The target is a COesterase domain-containing protein from Mycena chlorophos, possibly a single domain of it.

Target sequence: MHFKTLTALIVSTLAVSVAAGPTPTPLANGVVAWIVDFQGNGADLTGGSSDELTPVGTNAIQSGELDQQWGIIQDQNGDGGYSIRNVNSGTYLSYTAAYTGAQPLGAQLCGSQYDPVGWTFYETSKGPGFYNIVISPSGGPALAITSWSKDSSSVGNATPLTLQPYNPGSPAAEQEFVLYKPQ

Starting minibinder sequence: MKYKVIDKDDNPVEVEIDIEGDEKPTLEEFLLELNKKNPEVAARYAFRIFSGEAEFNIDKDGKIKIIKK

Modelled complex:
Amino acid sequence: MHFKTLTALIVSTLAVSVAAGPTPTPLANGVVAWIVDFQGNGADLTGGSSDELTPVGTNAIQSGELDQQWGIIQDQNGDGGYSIRNVNSGTYLSYTAAYTGAQPLGAQLCGSQYDPVGWTFYETSKGPGFYNIVISPSGGPALAITSWSKDSSSVGNATPLTLQPYNPGSPAAEQEFVLYKPQ
Amino acid sequence: MKYKVIDKDDNPVEVEIDIEGDEKPTLEEFLLELNKKNPEVAARYAFRIFSGEAEFNIDKDGKIKIIKK
């Protein structure tokens, strides 16, 4: 009776071989990462510009492109939030409504010299390195960074990132981001 | 009120947006209401405006046009 449970355990060693591709990077203070959406595209500061309100969307990852690399730094004031700072520009990942005090629902992601936001990273069911990236504005619902398909649409082929409602009980694939060490 | 968005390929997309009052909406008011109705269209249109590839203009007939640079 060779349970050959060892054979089932050997099948478990096949799970080890699944890690042959790049390994997600667990969040830690000071990590530098590609922030990769459900399509495999990285968050990208357009043109690497330090200009206020420079759009942040998604783009095909390219090795050595500093405008796709982000330093993630924990807020030292104890709120547990993170700033996300572009390696090329030194500016922060923010959103358009932060400037005006307007409603953040649907706001575009952008670069900002002044507003680091306080992003909260919630690990998804996929484990370390996989996150929903969330804000909780006063008086409103929690919102997550949301990517959109590159498929054509009635308004063109823009590759935006926006803030959309976050539902932790039923998280959307468009709101899941994986961190990778840049190559 | 109903507003028509014309993309860079001149394909009309009609969006019905309820904004209080008779005044033309600000860009912020328009994008917020558009996002409630069709968030993908809102995201792509806003991204093009924010990137400078489009402008928010409401003509006298209530049409909103995308002006490609």

All structures and binding outcomes here are computed, not measured.

## Mutant 1

Problem: What happens when the starting binder takes Val5→Ile in its first strand, and Glu40→Thr, Ala43→Leu and Arg48→Pro in its second helix?

Solution: It is far less likely to bind, by the model, and the starting design remains the incumbent. Glu40 and Ala43 originally rest against target Trp148, with Ala43 also meeting Pro160 and hydrogen-bonding to Gln108 through its backbone. Arg48 only grazes target Val155, and Val5 has no lasting contact. The mutant cannot be placed reliably. Leucine may crowd the interface, or proline may disrupt the helix.

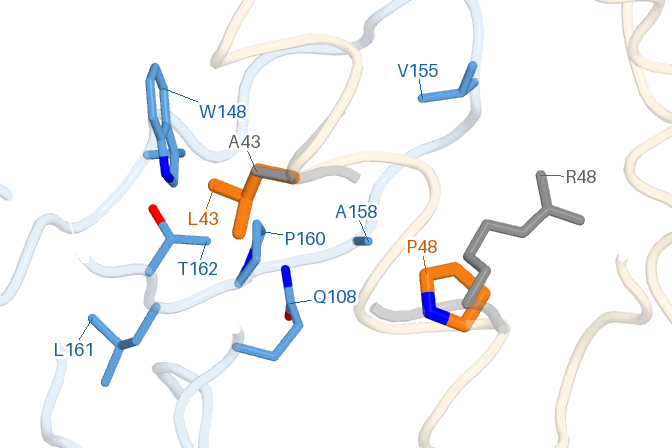
Ala43→Leu and Arg48→Pro are shown with target Trp148, Val155 and Pro160, with old side chains gray, new ones orange and target residues blue. These views use one predicted model apiece and draw its polar contacts as dashes; the discussion ignores those that don't recur across predictions.

## Mutant 2

Problem: How does the second helix take Glu40→Asp, Ala46→Ile, Phe50→Gln and Ser51→Arg?

Solution: The mutant comes out far behind in the prediction. In the incumbent, Glu40 touches target Trp148, Ala46 meets Gln108, Phe50 meets Thr96 and Ser51 brushes Pro55. No dependable pose remains. Branched bulk at 46 or lost hydrophobic surface at 50 could be responsible, but neither is tested alone.

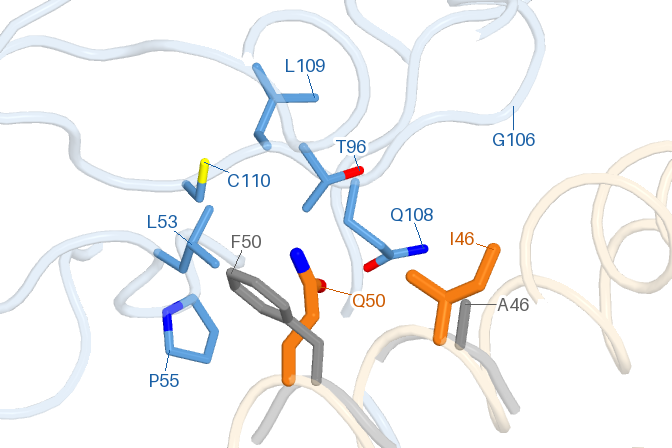
Phe50→Gln and Ala46→Ile are shown with target Pro55, Thr96 and Gln108.

## Mutant 3

Problem: What follows from Asn11→His in a binder loop and Glu28→Met in the first helix?

Solution: By the model, binding becomes much less likely, and the binder's position is uncertain. Asn11 has no stable contact to lose, and Glu28 only skims target Thr100 and Ala102, so the contacts do not explain this.

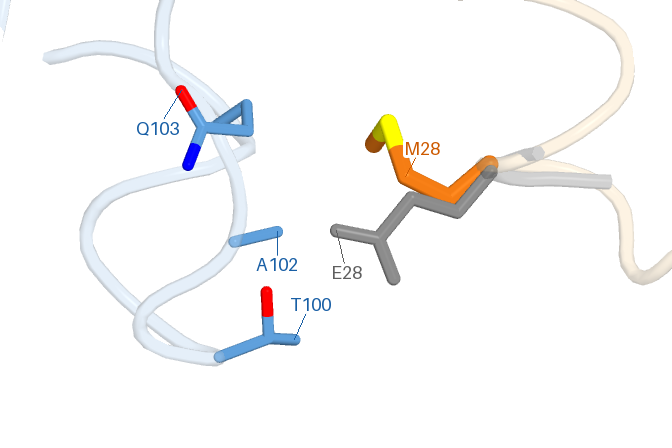
Glu28→Met is shown with target Thr100, Ala102 and Gln103.

## Mutant 4

Problem: What do Ala46→Ser and Phe50→Leu do in the second helix?

Solution: This pair comes out ahead in the prediction and becomes the incumbent. Ser46 keeps alanine's contact with target Gln108 and adds a hydrogen bond to it. Where Phe50 met only target Thr96, Leu50 also reaches Pro55 and Gln108. A small hydroxyl suits glutamine's amide, and leucine may fit this surface better than a flat ring, though the credit cannot be divided.

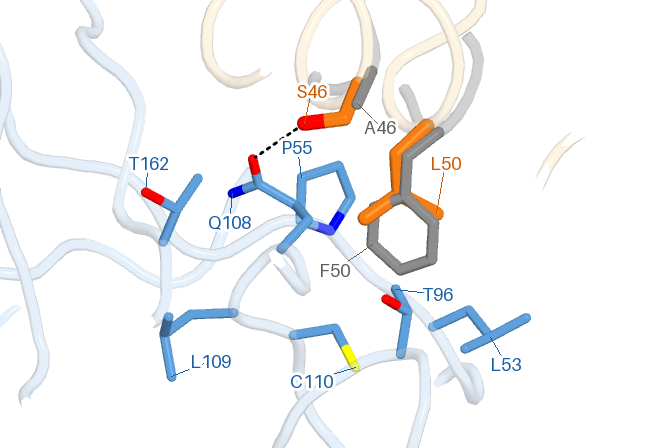
Phe50→Leu and Ala46→Ser are shown with target Pro55, Thr96 and Gln108.

## Mutant 5

Problem: How do Leu32→Tyr and Asn35→Tyr in the first helix combine with Phe47→Met and Ser51→Tyr in the second?

Solution: The mutant is far less likely to bind, by the model. In the incumbent, Leu32 lies against target Gln103 and Leu105, while Asn35 touches Gly106 and hydrogen-bonds to Gln164. Phe47 spans target Pro55, Gly57, Gln108, Ala158 and Pro160, and Ser51 skims Pro55. The mutant finds no convincing placement, perhaps because the tyrosines need too much room or methionine cannot replace the ring.

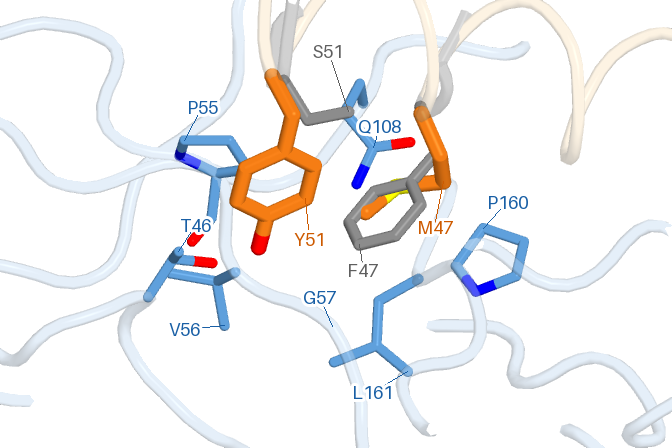
Phe47→Met and Ser51→Tyr are shown with target Pro55, Gly57 and Pro160.

## Mutant 6

Problem: Does Glu28→Gln alone, in the first helix, make a difference?

Solution: The prediction is about level, so the incumbent stays. Glutamate only grazes target Thr100 and Ala102, whereas the neutral amide settles against Thr100 and hydrogen-bonds to it. That bond may merely repay the cost of displacing water.

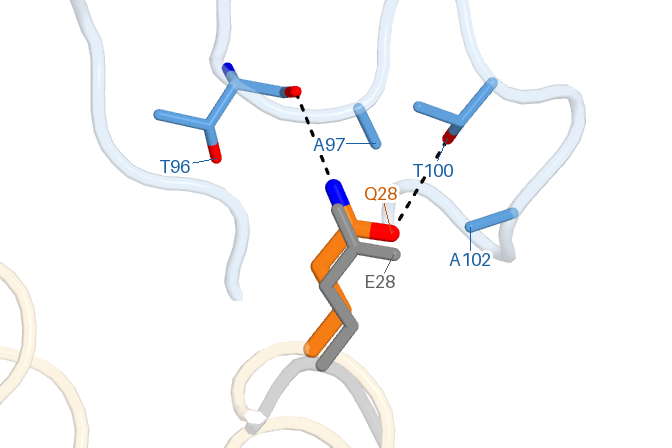
Glu28→Gln is shown with target Thr100 and Ala102.

## Mutant 7

Problem: What does Leu32→Phe change in the first helix?

Solution: The mutant is about as likely to bind, by the model, and is not kept. Both side chains lie against target Gln103 and Leu105. This patch seems to accept either hydrophobic shape without rewarding the larger.

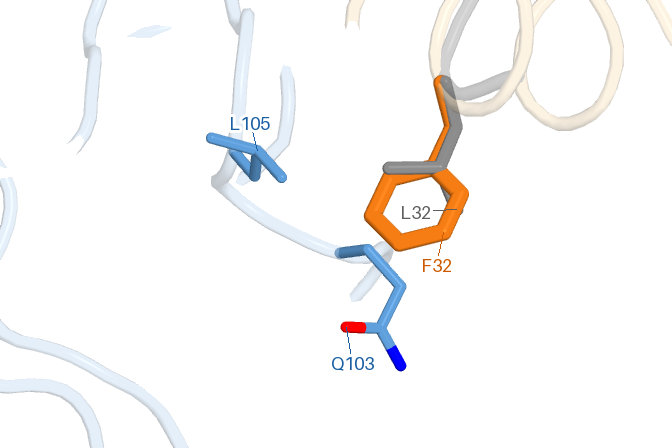
Leu32→Phe is shown with target Gln103 and Leu105.

## Mutant 8

Problem: What comes of Asp9→Glu in the loop with Ala43→Pro in the second helix?

Solution: The prediction puts this mutant far behind. Asp9 only brushes target Ser152, but Ala43 nestles against Trp148 and Pro160. No trustworthy pose emerges after the change. Proline is the likelier cause, since it lacks the backbone hydrogen that a helix uses for bonding.

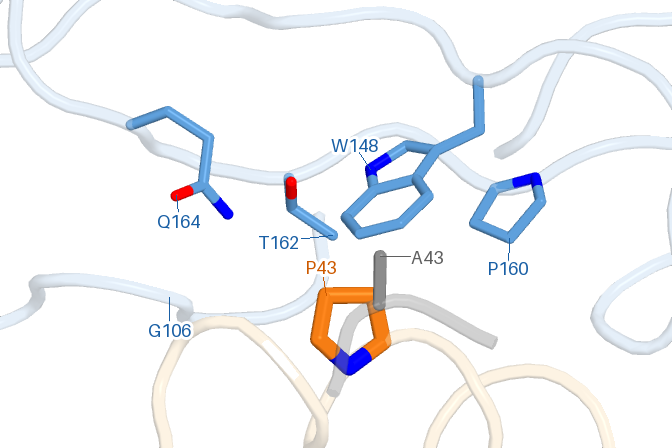
Ala43→Pro is shown with target Trp148 and Pro160.

## Mutant 9

Problem: How does Arg44→His fare in the second helix?

Solution: The binder is more likely to bind, by the model, and His44 joins the incumbent. Arginine's salt bridge with target Asp151 gives way to a hydrogen bond with the Ser149 backbone and contact with Pro160. Arginine made those same contacts in the starting design, so histidine's advantage may be that its compact, less flexible side chain holds them more consistently.

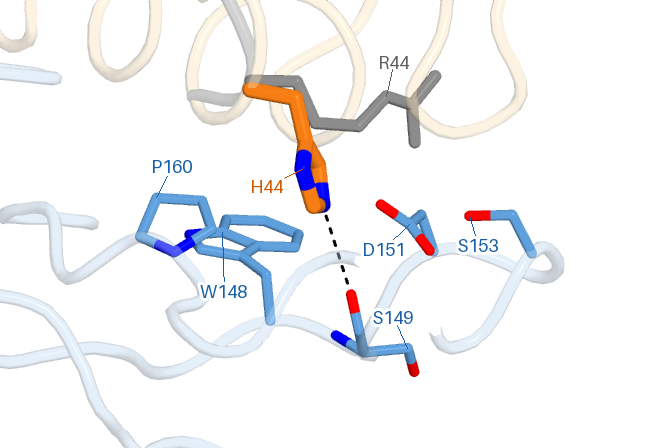
Arg44→His is shown with target Ser149, Asp151 and Pro160.

## Mutant 10

Problem: Does Lys63→Asn, in the binder's fourth strand, matter?

Solution: The prediction hardly moves, and Lys63 stays. Neither residue has a lasting contact with the target, which probably explains why losing the charge has so little effect.

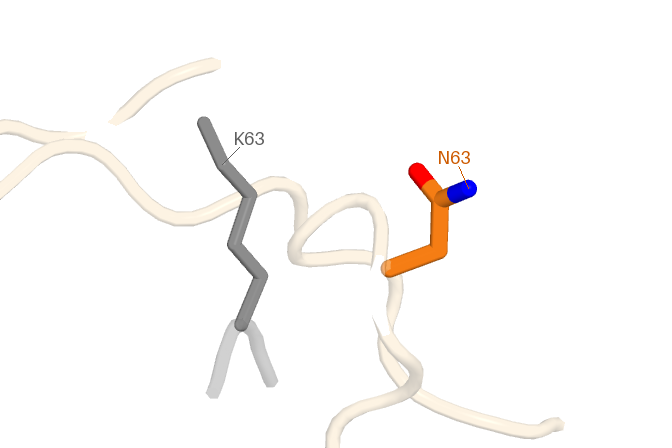
Lys63→Asn is shown, with no target residue near enough to draw.

## Mutant 11

Problem: What is the effect of Asp10→Ile in the loop?

Solution: It finishes roughly even in the prediction and is not adopted. Asp10 has no regular partner, while Ile10 hydrogen-bonds through its backbone to target Ser153, and binder His44 gains contact with Lys150 and Asp151. However, binder Ala43 loses a backbone hydrogen bond to target Gln108, and Ser46 no longer sits snugly against that residue. The gains and losses may cancel.

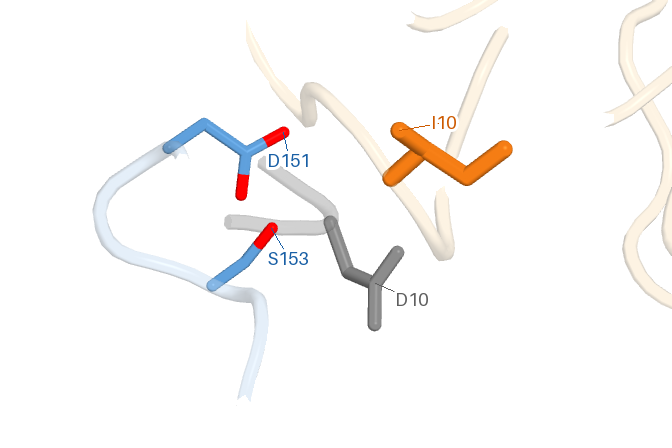
Asp10→Ile is shown with target Asp151 and Ser153.

## Mutant 12

Problem: What happens with Lys8→Asn and Glu53→Lys, both in binder loops?

Solution: Binding is far less likely, by the model. Lys8 skims the target loop from Ser149 to Ser152, which Asn8 does not. Lys53 grazes target Val155, where Glu53 had no regular contact, and the binder shifts position. Losing a positive charge near target Asp151 might matter, but such light contacts explain little.

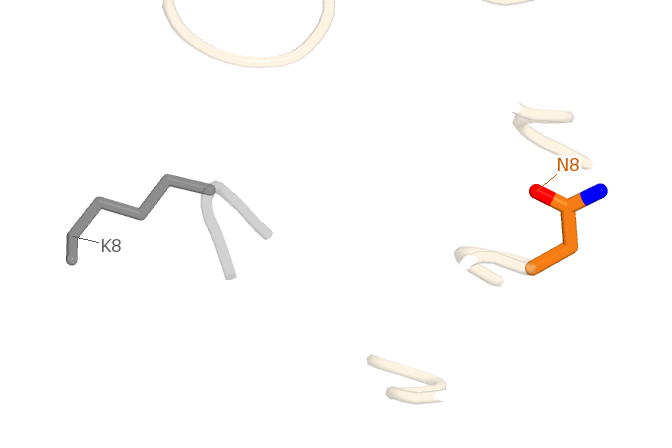
Lys8→Asn is shown, with no target residue near enough to draw.

## Mutant 13

Problem: How does Asp10→Ile fare alongside Glu28→Asp and Phe30→Ile in the first helix and Tyr45→Ile in the second?

Solution: The mutant comes out far ahead in the prediction, and all four mutations enter the incumbent. Unlike Asp10, Ile10 rests on target Asp151 and Ser153. Neighboring binder Asp9 gains backbone hydrogen bonds with target Ser152 and Ser153, and lies against the latter. The shorter Asp28 sits against target Ala102, which glutamate only grazed.

Positions 30 and 45 have no steady target contact before or after, but might adjust how the binder's helices and loop sit together. Since Asp10→Ile alone was neutral, the gain appears to need at least one of the other mutations.

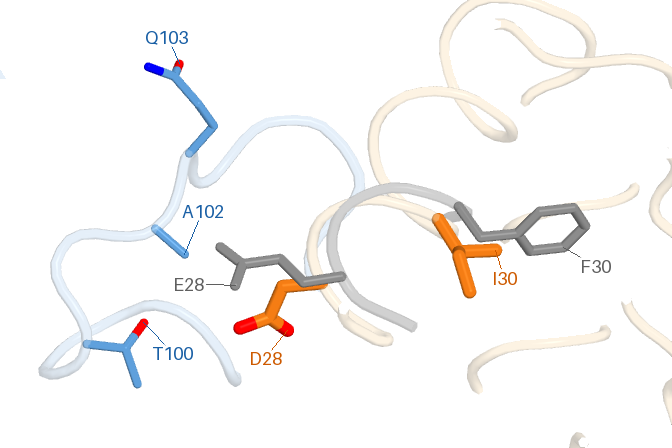
Glu28→Asp and Phe30→Ile are shown with target Thr100, Ala102 and Gln103.

## Mutant 14

Problem: What results from Asp28→Glu with Pro39→His, Ala43→Phe and Arg48→Asn in the second helix?

Solution: The model rates it much less likely to bind. In the incumbent, Asp28 meets target Ala102, Pro39 and Ala43 lie against Trp148, Ala43 also touches Pro160, and Arg48 hydrogen-bonds to Ser153. The mutant has no reliable pose. Phenylalanine may be too large for alanine's space, and asparagine too short to reach Ser153.

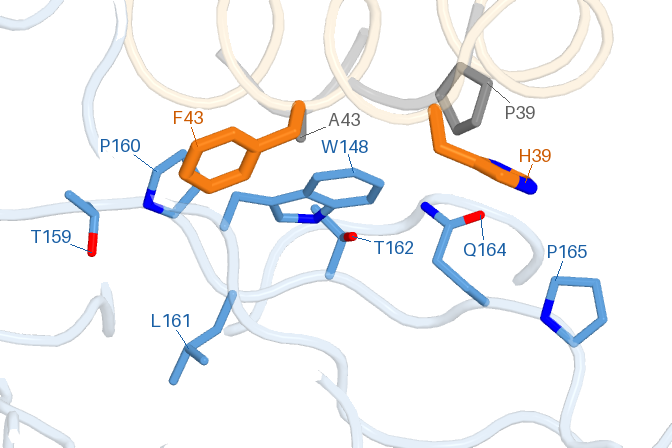
Ala43→Phe and Pro39→His are shown with target Trp148 and Pro160.

## Mutant 15

Problem: And if Ala43→Phe comes with Asn35→Leu, Pro39→Ser and Ser51→Tyr, across both helices?

Solution: This mutant falls far behind in the prediction. Leucine cannot reproduce Asn35's hydrogen bond to target Gln164, both Pro39 and Ala43 change beside target Trp148, and tyrosine adds bulk where Ser51 skimmed Pro55. Its placement is unresolved. Crowding at 43 again fits, although that position never changes alone.

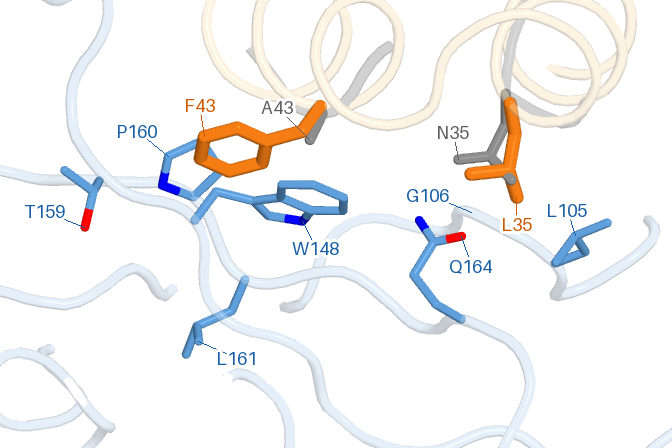
Ala43→Phe and Asn35→Leu are shown with target Gly106, Trp148 and Gln164.

## Mutant 16

Problem: What if Ile10→Asp, Asp28→Glu, His44→Arg and Ser46→Ala restore those starting residues?

Solution: The result is far less likely to bind, by the model. Asp10 loses target Asp151 and Ser153, binder Asp9 loses its backbone hydrogen bonds, and Glu28 merely brushes target Thr100 and Ala102. His44's hydrogen bonds to target Ser149 and Asp151 vanish, leaving arginine skimming Pro160, and Ala46 has no hydroxyl for Gln108. Ile30 and Ile45 remain, so they seem insufficient to sustain the gains.

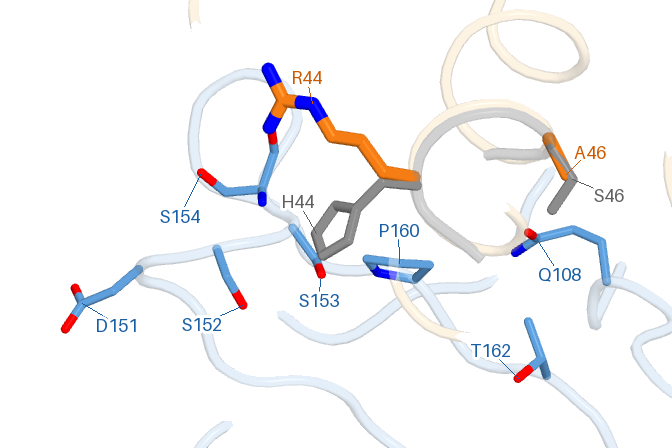
His44→Arg and Ser46→Ala are shown with target Gln108, Asp151 and Pro160.

## Mutant 17

Problem: How do Asp9→Glu in the loop and Phe47→Ile in the second helix compare with the incumbent?

Solution: They come out behind in the prediction. Glu9 only grazes target Ser152 and Ser153, where Asp9 had backbone hydrogen bonds. Ile47 keeps target Gln108 and Pro160 but gives up Pro55, Gly57, Ala158 and Thr159, suggesting that this surface needs the ring's breadth. Binder Ile10 also loses target Asp151, and Ser46 its hydrogen bond to Gln108.

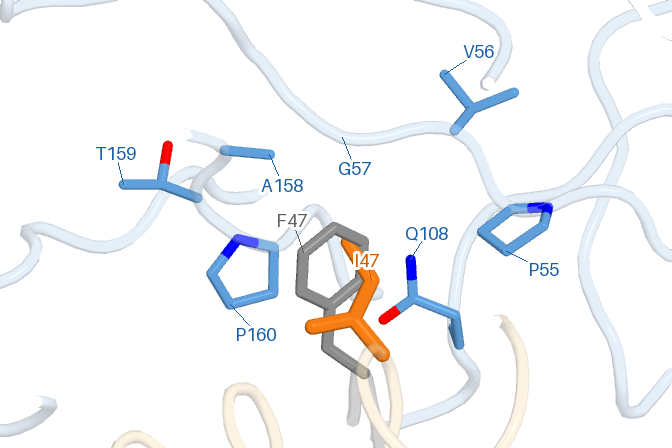
Phe47→Ile is shown with target Pro55, Gly57, Gln108 and Pro160.

## Mutant 18

Problem: What do Asn35→Thr, Pro39→Ala, Phe47→Met and Arg48→Met do across the two helices?

Solution: By the model, the mutant is far less likely to bind. It replaces the residues that hydrogen-bond to target Gln164 and Ser153, the proline against Trp148 and the ring between Pro55 and Pro160. No credible pose survives. Methionine offers neither a flat face nor arginine's hydrogen-bond donors, but any of these mutations could contribute.

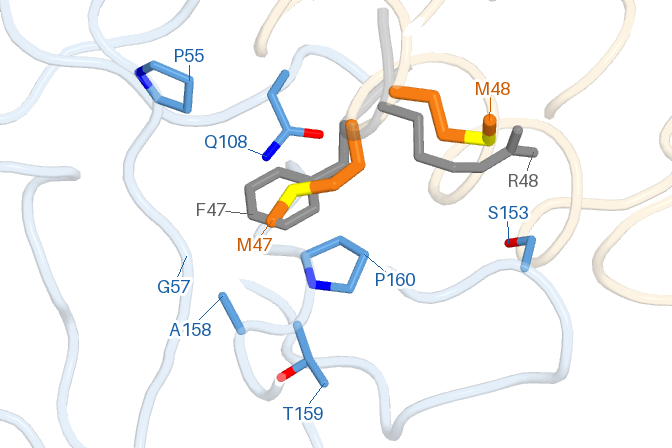
Phe47→Met and Arg48→Met are shown with target Pro55, Ser153 and Pro160.

## The resulting design

The overall best is mutant 13, which has a confidently modelled interface and is far more likely to bind than the start, by the model. It carries Asp10→Ile, Glu28→Asp, Phe30→Ile, Arg44→His, Tyr45→Ile, Ala46→Ser and Phe50→Leu.

Final sequence: MKYKVIDKDINPVEVEIDIEGDEKPTLDEILLELNKKNPEVAAHISFRILSGEAEFNIDKDGKIKIIKK

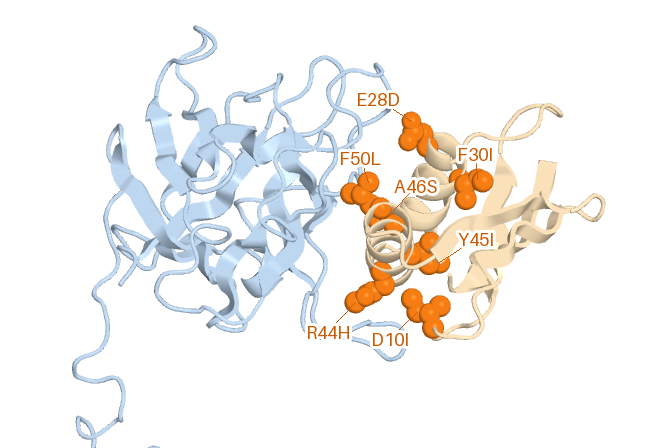
The final complex shows the target in pale blue and the binder in pale orange, with side chains that differ from the start as orange spheres.

## What this target wants

The predictions favor an interface built on the binder's second helix. They favor Pro39, Glu40 and a small Ala43 against target Trp148, a broad Phe47 between target Pro55 and Pro160, and an aliphatic Leu50 by Pro55 and Thr96. Polar support comes from His44 at target Ser149 and Asp151, Ser46 at Gln108, and Arg48 at Ser153. Of these preferences, only histidine's is isolated by a single mutation.

In the first helix, the favored residues are Asn35 for target Gln164, leucine or phenylalanine at 32 for Gln103 and Leu105, and a short Asp28 by Ala102. In the loop, Asp9 and Ile10 engage target Asp151 to Ser153, in a design that also carries Ile30 and Ile45.

The predictions disfavor combinations that put proline within the second helix, add bulk at 43 or 51, remove the ring at 47 or replace Asn35. Even lightly contacting positions deserve care, and an extra hydrogen bond does not by itself ensure better predicted binding.